# Reworking a Nanobody Against a Carrier Domain, One Mutant at a Time

## The starting design and how it sat

The target was a carrier domain-containing protein from the bacterium Teredinibacter. Domains of this family ferry chemical intermediates between enzymes on a flexible arm.

Target sequence: MSEVSVEQRLKELLLKLLEGSVNSDQLAYDTPLINGGLSIDSMVQLRLLNSMEEEFDIEVDDDDVEESVFQNLTTLANYVRSKL

The binder was a nanobody, a single antibody domain that usually grips its target through three loops, CDR1, CDR2 and CDR3.

Starting binder sequence: QVQLVESGGGSVQAGGSLRLSCAASGRTGSLKYMAWFRQAPGKERENVAVIRLSGGRAYYAESVKGRFTISRDNAKNTVYLQMNSLKPEDTAVYYCAAVERLPPFGTGESSFDYWGQGTQVTVSS

Computed backbone of the complex, before any changes:
């Protein structure tokens, strides 16, 4: 009942990776992460994928990792849920 | 038990191209990521590109994005760095690195377990 959502757990990981360059108020679940919006770079994307794998105990398949998966926290959360 | 050997370094004029190779030997089947780092005189060693060996997805530092391409040939246990549009700022010793698993939040030097001895790239203006 009181479990933290996948979206919120992903938000906390991304805020940690960005180390103060983005405030929590600037990062909504539908905030674009690539191609505009926050425009997180390739190395941040890699760090996020590895943190997701450990946080959720999943294995990310490279064939699954497309631009649409990284669109926002909601699309990323949907991907995580599909691997649980 | 993994050994990495770089080759392909050299001197080139600005605007030119070079291709680096890194051959892996030993217990390579457990490796999940390989990377290129570089270290210019007086600077810290920096990650330039990372490739996930399964599937070949590549990740780049912003300073080289669009100019450098990392790729792999799993049959030869070799990764490559194609460096185009070279600038004098790219002058450095380039190191190949490998790891079985990247720690969360880490892509720096301490995140990689295996290292080559480096190959010099010099870009003259």
């Amino acid at each position: 009942m009181s479990e933290v959502s996948v979206e919120q757990r992903l938000k906390e990981l991304l805020l940690k990776l960005l180390e103060g360059s983005v405030n929590s108020d600037q990062l909504a679940y539908d905030t674009p992460l690539i191609n505009g919006g926050l425009s997180i770079d390739s190395m941040v994307q890699l760090r996020l994928l590895n943190s997701m794998e450990e946080e959720f105990d999943i294995e990310v398949d490279d064939d699954d990792v497309e631009e649409s998966v990284f669109q926002n926290l909601t699309t990323l959360a949907n991907y995580v849920r599909s691997k649980l | 038990q993994v050994q990495l050997v770089e080759s392909g370094g050299g001197s080139v004029q600005a605007g030119g191209s070079l291709r680096l190779s890194c051959a892996a030997s030993g217990r390579t089947g457990s490796l999940k990521y390989m990377a290129w780092f570089r270290q210019a005189p007086g600077k810290e060693r920096e990650n330039v590109a990372v490739i996930r060996l399964s599937g070949g997805r590549a990740y780049y530092a912003e300073s080289v994005k669009g100019r450098f391409t990392i790729s792999r040939d799993n049959a030869k246990n070799t990764v490559y760095l194609q460096m185009n549009s070279l600038k004098p700022e790219d002058t450095a010793v380039y190191y190949c690195a490998a790891v079985e698993r990247l720690p969360p939040f880490g892509t720096g030097e301490s995140s990689f377990d295996y290292w080559g001895q480096g190959t010099q790239v010099t870009v003259s203006s």

Residues are numbered sequentially along each chain, not by an antibody scheme. The structures and the effects on binding described here were all computed; nothing was measured in a laboratory.

The site mixed two characters. One part was greasy, built from the target's Leu13, Leu17, Met43, Leu46 and Leu49. The other was rich in acid: Asp41, Glu53, Glu54, Glu55, Glu59 and Asp62.

In the starting pose, the binder's CDR2 spanned both. Its Arg52 formed salt bridges with the target's Glu53, Glu59 and Asp62 and a side-chain hydrogen bond to the backbone of Val60, while Val50 and Tyr59 lay against the greasy part. From CDR3, the binder's Phe105 sat among the target's Leu13, Lys16 and Leu17, and Leu102 and Thr107 rested on Leu46. From CDR1, Tyr33 touched Leu46 and hydrogen-bonded to Asn50.

Each mutant below was built on the template, meaning the best design up to that point.

## Arginine 57 to leucine, tyrosine 59 to phenylalanine

Both positions are in CDR2. The binder's Arg57 hydrogen-bonded to the backbone of the target's Val65 and lay against that residue. Tyr59 packed on Ser42, Leu46 and Leu49.

Carrying both changes, the mutant was predicted to be improved in binding relative to the template, and it became the new template. Leu57 touched the target's Asp62 and Val65, and its backbone hydrogen-bonded to Asp62. Phe59 covered Ser42, Gln45 and Leu46. The binder's Tyr33 lost its packing on Leu46. Less polar side chains probably suited the greasy patches here, though the pair cannot be split.

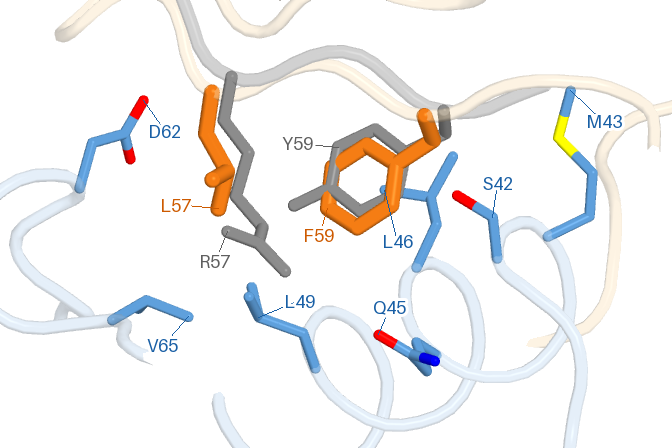
Tyrosine 59 to phenylalanine and arginine 57 to leucine, with old side chains in gray, new ones in orange and target residues, including Leu46, Asp62 and Val65, in blue. Throughout, dashed lines are the polar contacts of just the one model drawn; the text goes by what most predictions agree on, which may be fewer bonds.

## Glycine 55 to lysine, leucine 102 to valine

The binder's Gly55, in CDR2, made a backbone hydrogen bond to the target's Asp62. Leu102, in CDR3, packed on Leu46 and made a backbone hydrogen bond to Asn50.

Together, these changes seemed to hurt binding in the prediction, so the template stayed as it was. Lys55 did find partners, forming salt bridges with the target's Asp61 and Asp63 and keeping the bond to Asp62. But Val102 had only slight contact with Asn50, and the binder's Gly56 lost a backbone bond to Asp62. The smaller valine may have cost more than the new charge pairs returned.

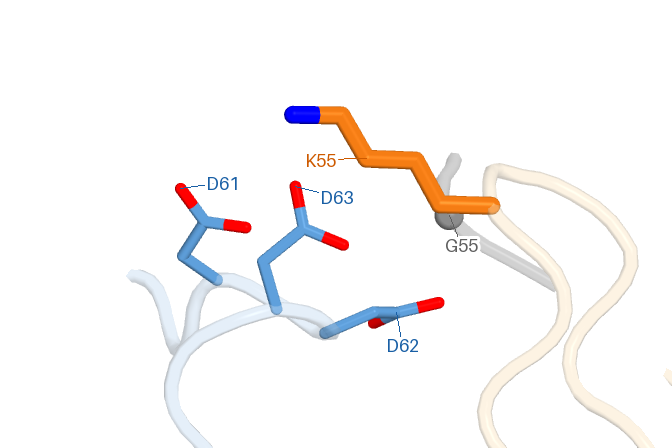
Glycine 55 to lysine, beside the target's Asp61, Asp62 and Asp63.

## Arginine 52 to lysine, phenylalanine 59 to leucine

In the template, the binder's Arg52 formed salt bridges with the target's Glu53 and Asp62, hydrogen-bonded to the backbone of Val60 and packed on Asp62. Phe59 covered Ser42, Gln45 and Leu46.

When both changes were introduced, what we saw was far looser predicted binding, and the template was kept. The model could not place this mutant reliably, so it offered no new contacts to read. Lysine keeps arginine's positive charge but has fewer groups for hydrogen bonding, which may have mattered; the loss of the aromatic ring at 59 is an equally open explanation.

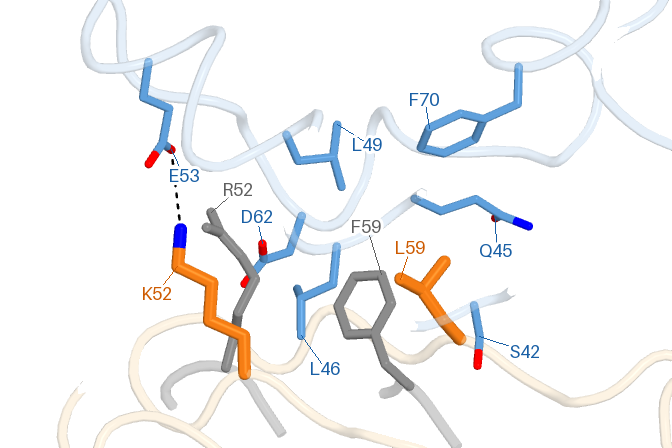
Phenylalanine 59 to leucine and arginine 52 to lysine, near target residues including Leu46, Glu53 and Asp62.

## Arginine 52 to tyrosine, glycine 55 to glutamate

The same binder arginine was changed again, with its links to the target's Glu53, Val60 and Asp62. Gly55, alongside it in CDR2, still made its backbone bond to Asp62.

Arginine 52 to tyrosine with glycine 55 to glutamate: a pair predicted to weaken binding to the target severely. The template did not change, and no dependable pose emerged. The two changes removed a positive charge and added a negative one facing acidic residues, so repulsion is a likely cause.

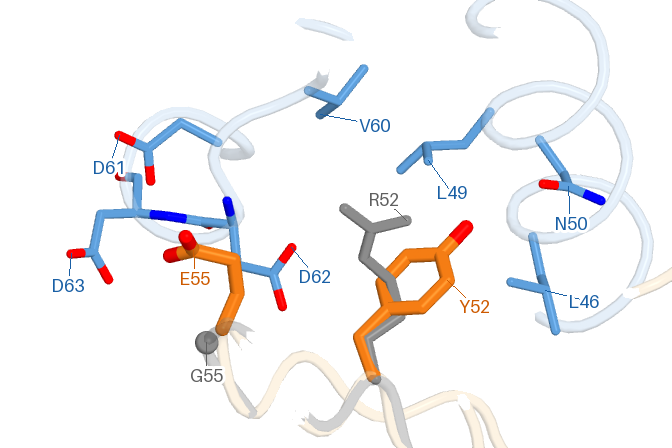
Arginine 52 to tyrosine and glycine 55 to glutamate, laid onto the earlier design's pose, near the target's Val60, Asp61 and Asp62.

## Phenylalanine 59 to tyrosine, arginine 101 to tyrosine

One change restored the starting design's tyrosine at 59, where the phenylalanine touched the target's Ser42, Gln45 and Leu46. The other replaced the binder's Arg101, in CDR3, which formed a salt bridge with Glu54.

For this double mutant, the predicted strength of binding shrank greatly, and the template stood. The binder's position became uncertain. Since the starting design had tolerated Tyr59, losing the positive charge at 101 is the likelier culprit, though neither change was tried alone.

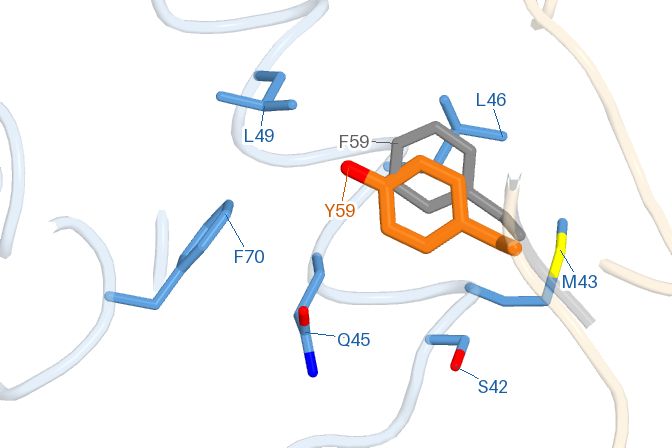
Phenylalanine 59 to tyrosine, among target residues including Ser42, Gln45 and Leu46.

## Leucine 102 to glutamate, glycine 106 to asparagine

Both residues belong to CDR3. The binder's Leu102 packed on the target's Leu46 and made a backbone bond to Asn50, while Gly106 only grazed Arg47.

Carrying these changes, the mutant was predicted to be severely impaired in binding relative to the template, which was retained. Again there was no trustworthy placement. A charged glutamate is a poor match for the greasy Leu46, which may explain much of the loss, but the asparagine cannot be cleared.

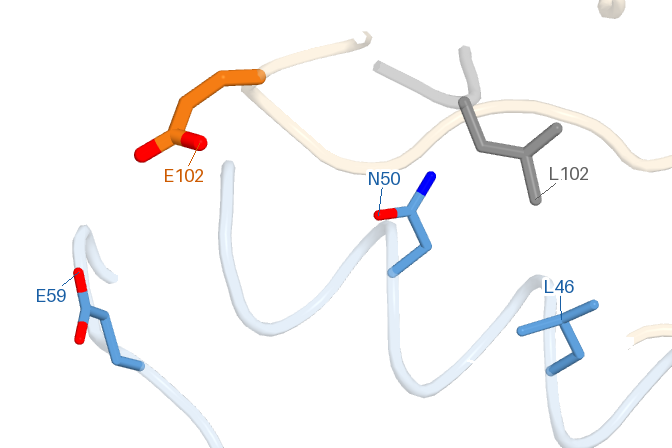
Leucine 102 to glutamate, laid onto the earlier design's pose, near the target's Leu46, Asn50 and Glu59.

## Arginine 52 to histidine

This change stood alone. The binder's Arg52 still held the target's Glu53 and Asp62 through salt bridges and the backbone of Val60 through a hydrogen bond.

The change seemed to hurt binding badly in the prediction, and the template remained. The computed pose fell apart as a confident answer. With nothing else altered, the loss belongs to this position. Histidine is shorter than arginine and mostly uncharged at neutral pH, so it probably could not replace those links.

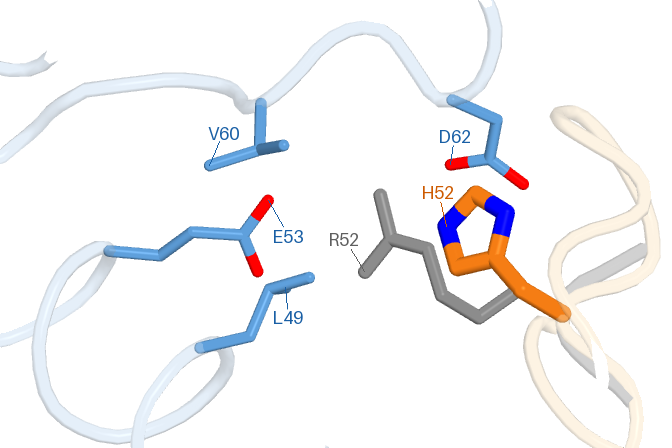
Arginine 52 to histidine, laid onto the earlier design's pose, near the target's Glu53, Val60 and Asp62.

## Threonine 107 to serine

The binder's Thr107, in CDR3, packed on the target's Leu46 and Arg47. Serine differs from it by one missing methyl group.

On introducing this change, what we saw was looser predicted binding, and the template was not replaced. Ser107 made a backbone hydrogen bond to Arg47, but the whole pose shifted. The binder's Tyr33 and Arg52 gained packing on Leu46, and Asn47 gained a hydrogen bond to Ser42. In exchange, Val50 left Met43, Tyr60 lost its backbone bond to Ser42, and Glu62 left Asp41. The lost methyl group probably reduced packing at this spot.

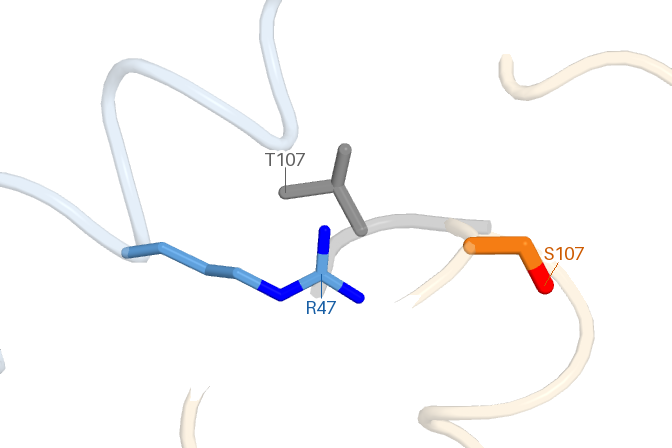
Threonine 107 to serine, with the old binder laid onto the new pose, beside the target's Arg47.

## Proline 104 to methionine

The binder's Pro104, in CDR3, packed on the target's Ser51 and Glu54 and made a backbone hydrogen bond to Ser51.

Proline 104 to methionine in the binder: a change predicted to strengthen binding to the target. This mutant became the new template. Met104 kept all of those contacts and added Glu55. Elsewhere, the binder's Lys32 gained a salt bridge with Glu53, and Tyr33 packed on Leu46 again. Methionine's longer, more flexible side chain likely allowed the wider reach.

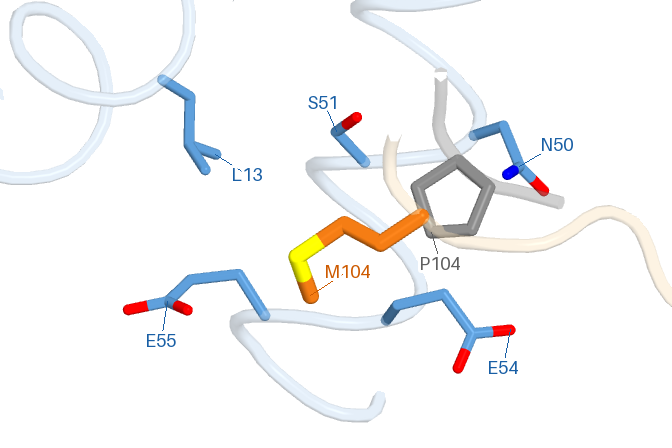
Proline 104 to methionine, near target residues including Ser51, Glu54 and Glu55.

## Tyrosine 33 to methionine, arginine 52 to proline

The binder's Tyr33, in CDR1, packed on the target's Leu46. Arg52 now touched Leu49 as well as Asp62, and kept its salt bridges with Glu53 and Asp62 and its bond to the backbone of Val60.

For this double mutant, the predicted strength of binding shrank sharply, leaving the template in place. The model settled on no convincing arrangement. Proline carries no charge and could not have replaced arginine's salt bridges, a probable reason, although the loss of Tyr33 may have contributed.

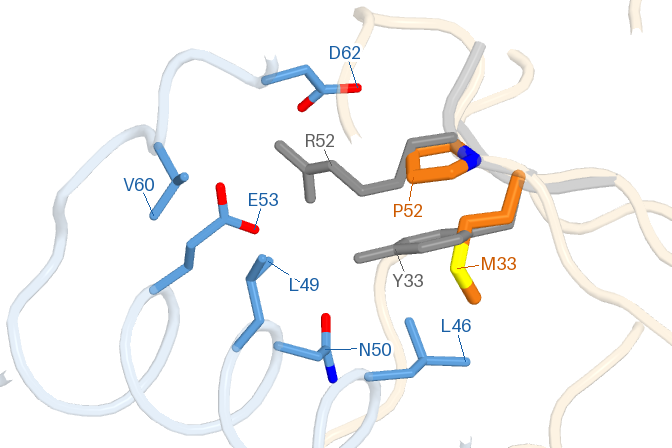
Arginine 52 to proline and tyrosine 33 to methionine, laid onto the earlier design's pose, near target residues including Leu46, Glu53 and Asp62.

## Lysine 32 to tyrosine, arginine 52 to asparagine

Both binder residues carried positive charge toward the target's Glu53. Lys32, in CDR1, formed one salt bridge there, and Arg52 formed another while also holding Asp62 and Val60.

Carrying both changes, the mutant was predicted to be far worse in binding than the template, which carried on. Its pose could not be trusted. Two positive charges facing an acidic surface had been replaced by neutral groups, the most likely source of trouble.

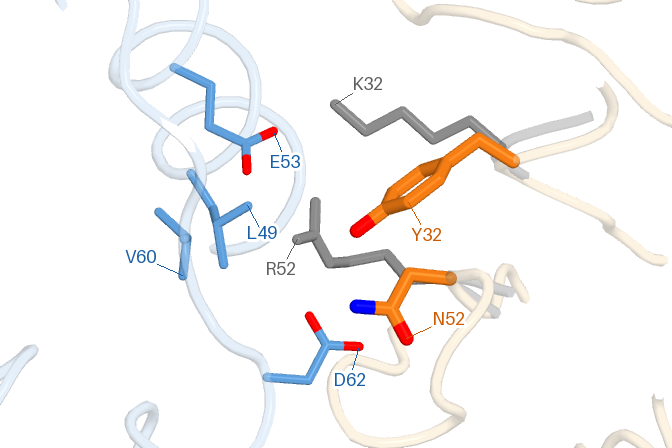
Arginine 52 to asparagine and lysine 32 to tyrosine, laid onto the earlier design's pose, near the target's Glu53, Val60 and Asp62.

## Leucine 57 to phenylalanine, phenylalanine 105 to tyrosine

The binder's Leu57 touched the target's Asp62 and Val65 and made a backbone bond to Asp62. Phe105, in CDR3, sat among Leu13, Lys16 and Leu17.

The pair seemed to hurt binding strongly in the prediction, and the template was unchanged. No firm pose was found. Tyrosine would have brought a polar hydroxyl group toward two leucines, a possible penalty, but the bulkier ring at 57 could also be to blame.

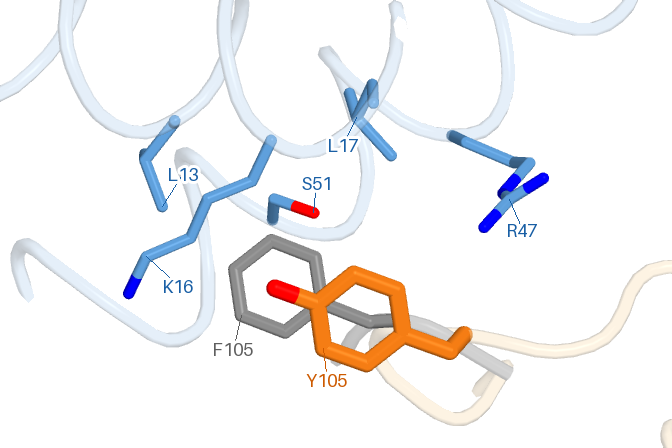
Phenylalanine 105 to tyrosine, near target residues including Leu13, Lys16 and Leu17.

## Glycine 55 to aspartate

The binder's Gly55 made its backbone hydrogen bond to the target's Asp62. Here it was changed alone.

With aspartate introduced, what we saw was much looser predicted binding, and the template held. The model lost its confident placement. Putting a negative side chain next to the negatively charged Asp62 probably caused repulsion.

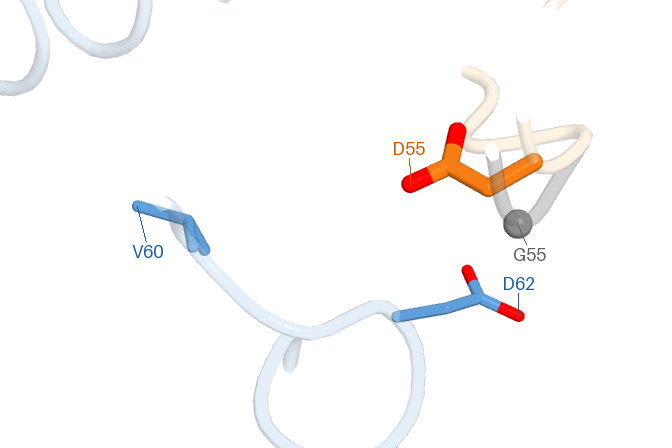
Glycine 55 to aspartate, near the target's Val60 and Asp62.

## Glycine 55 to tyrosine, phenylalanine 59 to isoleucine

Gly55 was changed once more, together with the binder's Phe59, which covered the target's Ser42, Gln45 and Leu46.

Glycine 55 to tyrosine with phenylalanine 59 to isoleucine: a combination predicted to weaken binding to the target heavily. The template was left alone, and there was no reliable pose to inspect. A large side chain in place of glycine may have crowded the close approach to Asp62, while isoleucine gave up the aromatic ring. The two effects cannot be separated.

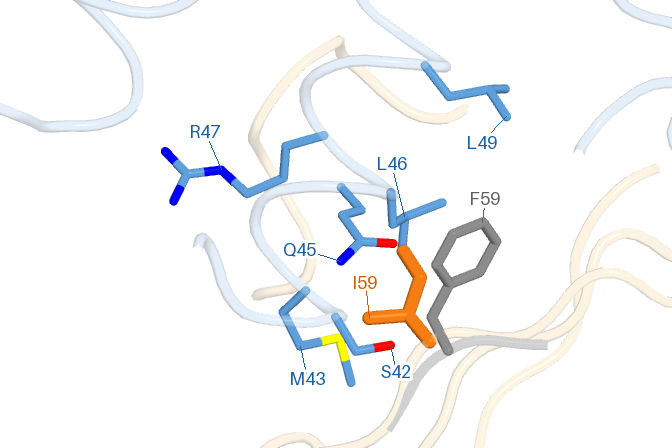
Phenylalanine 59 to isoleucine, laid onto the earlier design's pose, near target residues including Ser42, Gln45 and Leu46.

## Serine 54 to lysine, glycine 106 to phenylalanine

The binder's Ser54, in CDR2, made only marginal contact with the target's Asp62. Gly106, in CDR3, had no steady partner.

For this double mutant, the predicted strength of binding grew, and it became the new template. Lys54 formed a salt bridge with the target's Glu59. Phe106 packed on Leu46, Arg47 and Asn50 and made a backbone bond to Arg47. In return, the binder's Leu102 lost its contacts with Asn50, and Thr107 lost its packing on Arg47. Filling two nearly idle positions, one with positive charge and one with an aromatic ring, likely helped, in shares unknown.

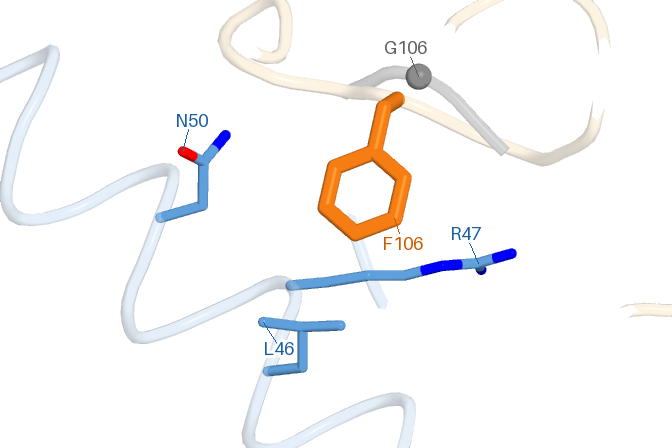
Glycine 106 to phenylalanine, near the target's Leu46, Arg47 and Asn50.

## Proline 103 to glutamate

The binder's Pro103, in CDR3, made a backbone hydrogen bond to the target's Asn50.

Carrying this change, the mutant was predicted to be impaired in binding relative to the template, which therefore stayed. Glu103 kept the same backbone bond, so the contacts do not explain the loss. An added negative charge facing an acidic target is one possibility.

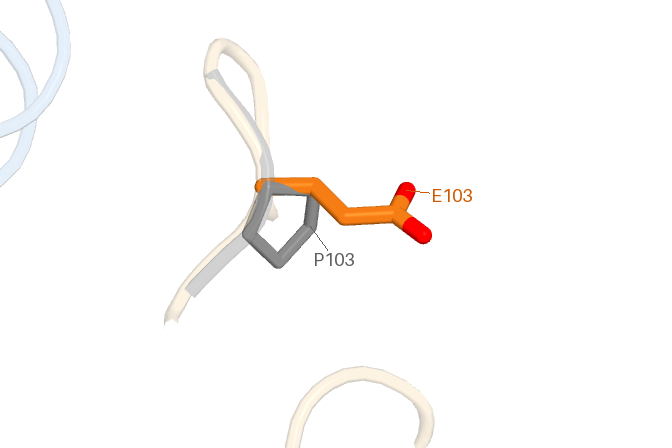
Proline 103 to glutamate, with no target residue close enough to be drawn.

## The final design

The best design was the template carrying leucine 57, phenylalanine 59, methionine 104, lysine 54 and phenylalanine 106. Its predicted binding was far better than that of the starting design, and its computed pose was confident.

Final binder sequence: QVQLVESGGGSVQAGGSLRLSCAASGRTGSLKYMAWFRQAPGKERENVAVIRLKGGLAFYAESVKGRFTISRDNAKNTVYLQMNSLKPEDTAVYYCAAVERLPMFFTGESSFDYWGQGTQVTVSS

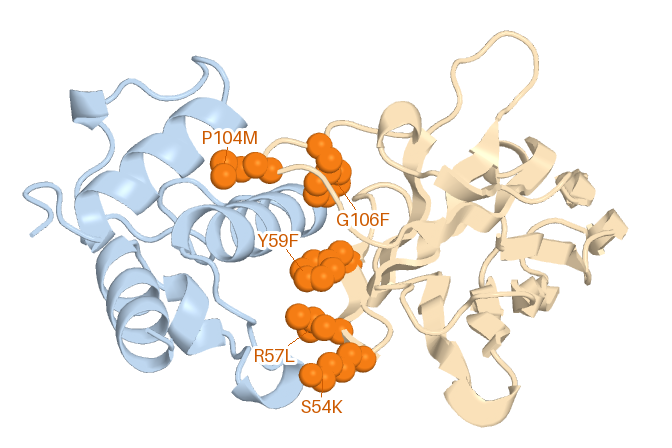
The whole final complex, with the target in pale blue, the binder in pale orange and the side chains that differ from the start as orange spheres.

## What this target wants from a binder

The predictions favored positive charge against the target's acidic residues. Arginine at binder position 52 was central: lysine, tyrosine, histidine, proline and asparagine all fared far worse, although only histidine was tried alone. Lys32, Lys54 and Arg101 added salt bridges to Glu53, Glu59 and Glu54, but their individual worth was never isolated.

Around the target's leucines, they favored greasy and aromatic side chains. Phenylalanine served at 59, 105 and 106, and leucine at 57, though all the evidence there came from paired changes. Methionine at 104 had clearer support, having been tried alone.

Position 55 favored glycine. Aspartate alone was heavily penalized, and glutamate, tyrosine and lysine all lost in pairs. Threonine at 107 and proline at 103 were each preferred over the single replacement tried.

The main thing to avoid is new negative charge: every added acid, at 55, 102 or 103, came with weaker predicted binding. The next is trimming or swapping side chains that already fit. All of this remains a set of predictions, and whether any of these designs truly binds is unknown.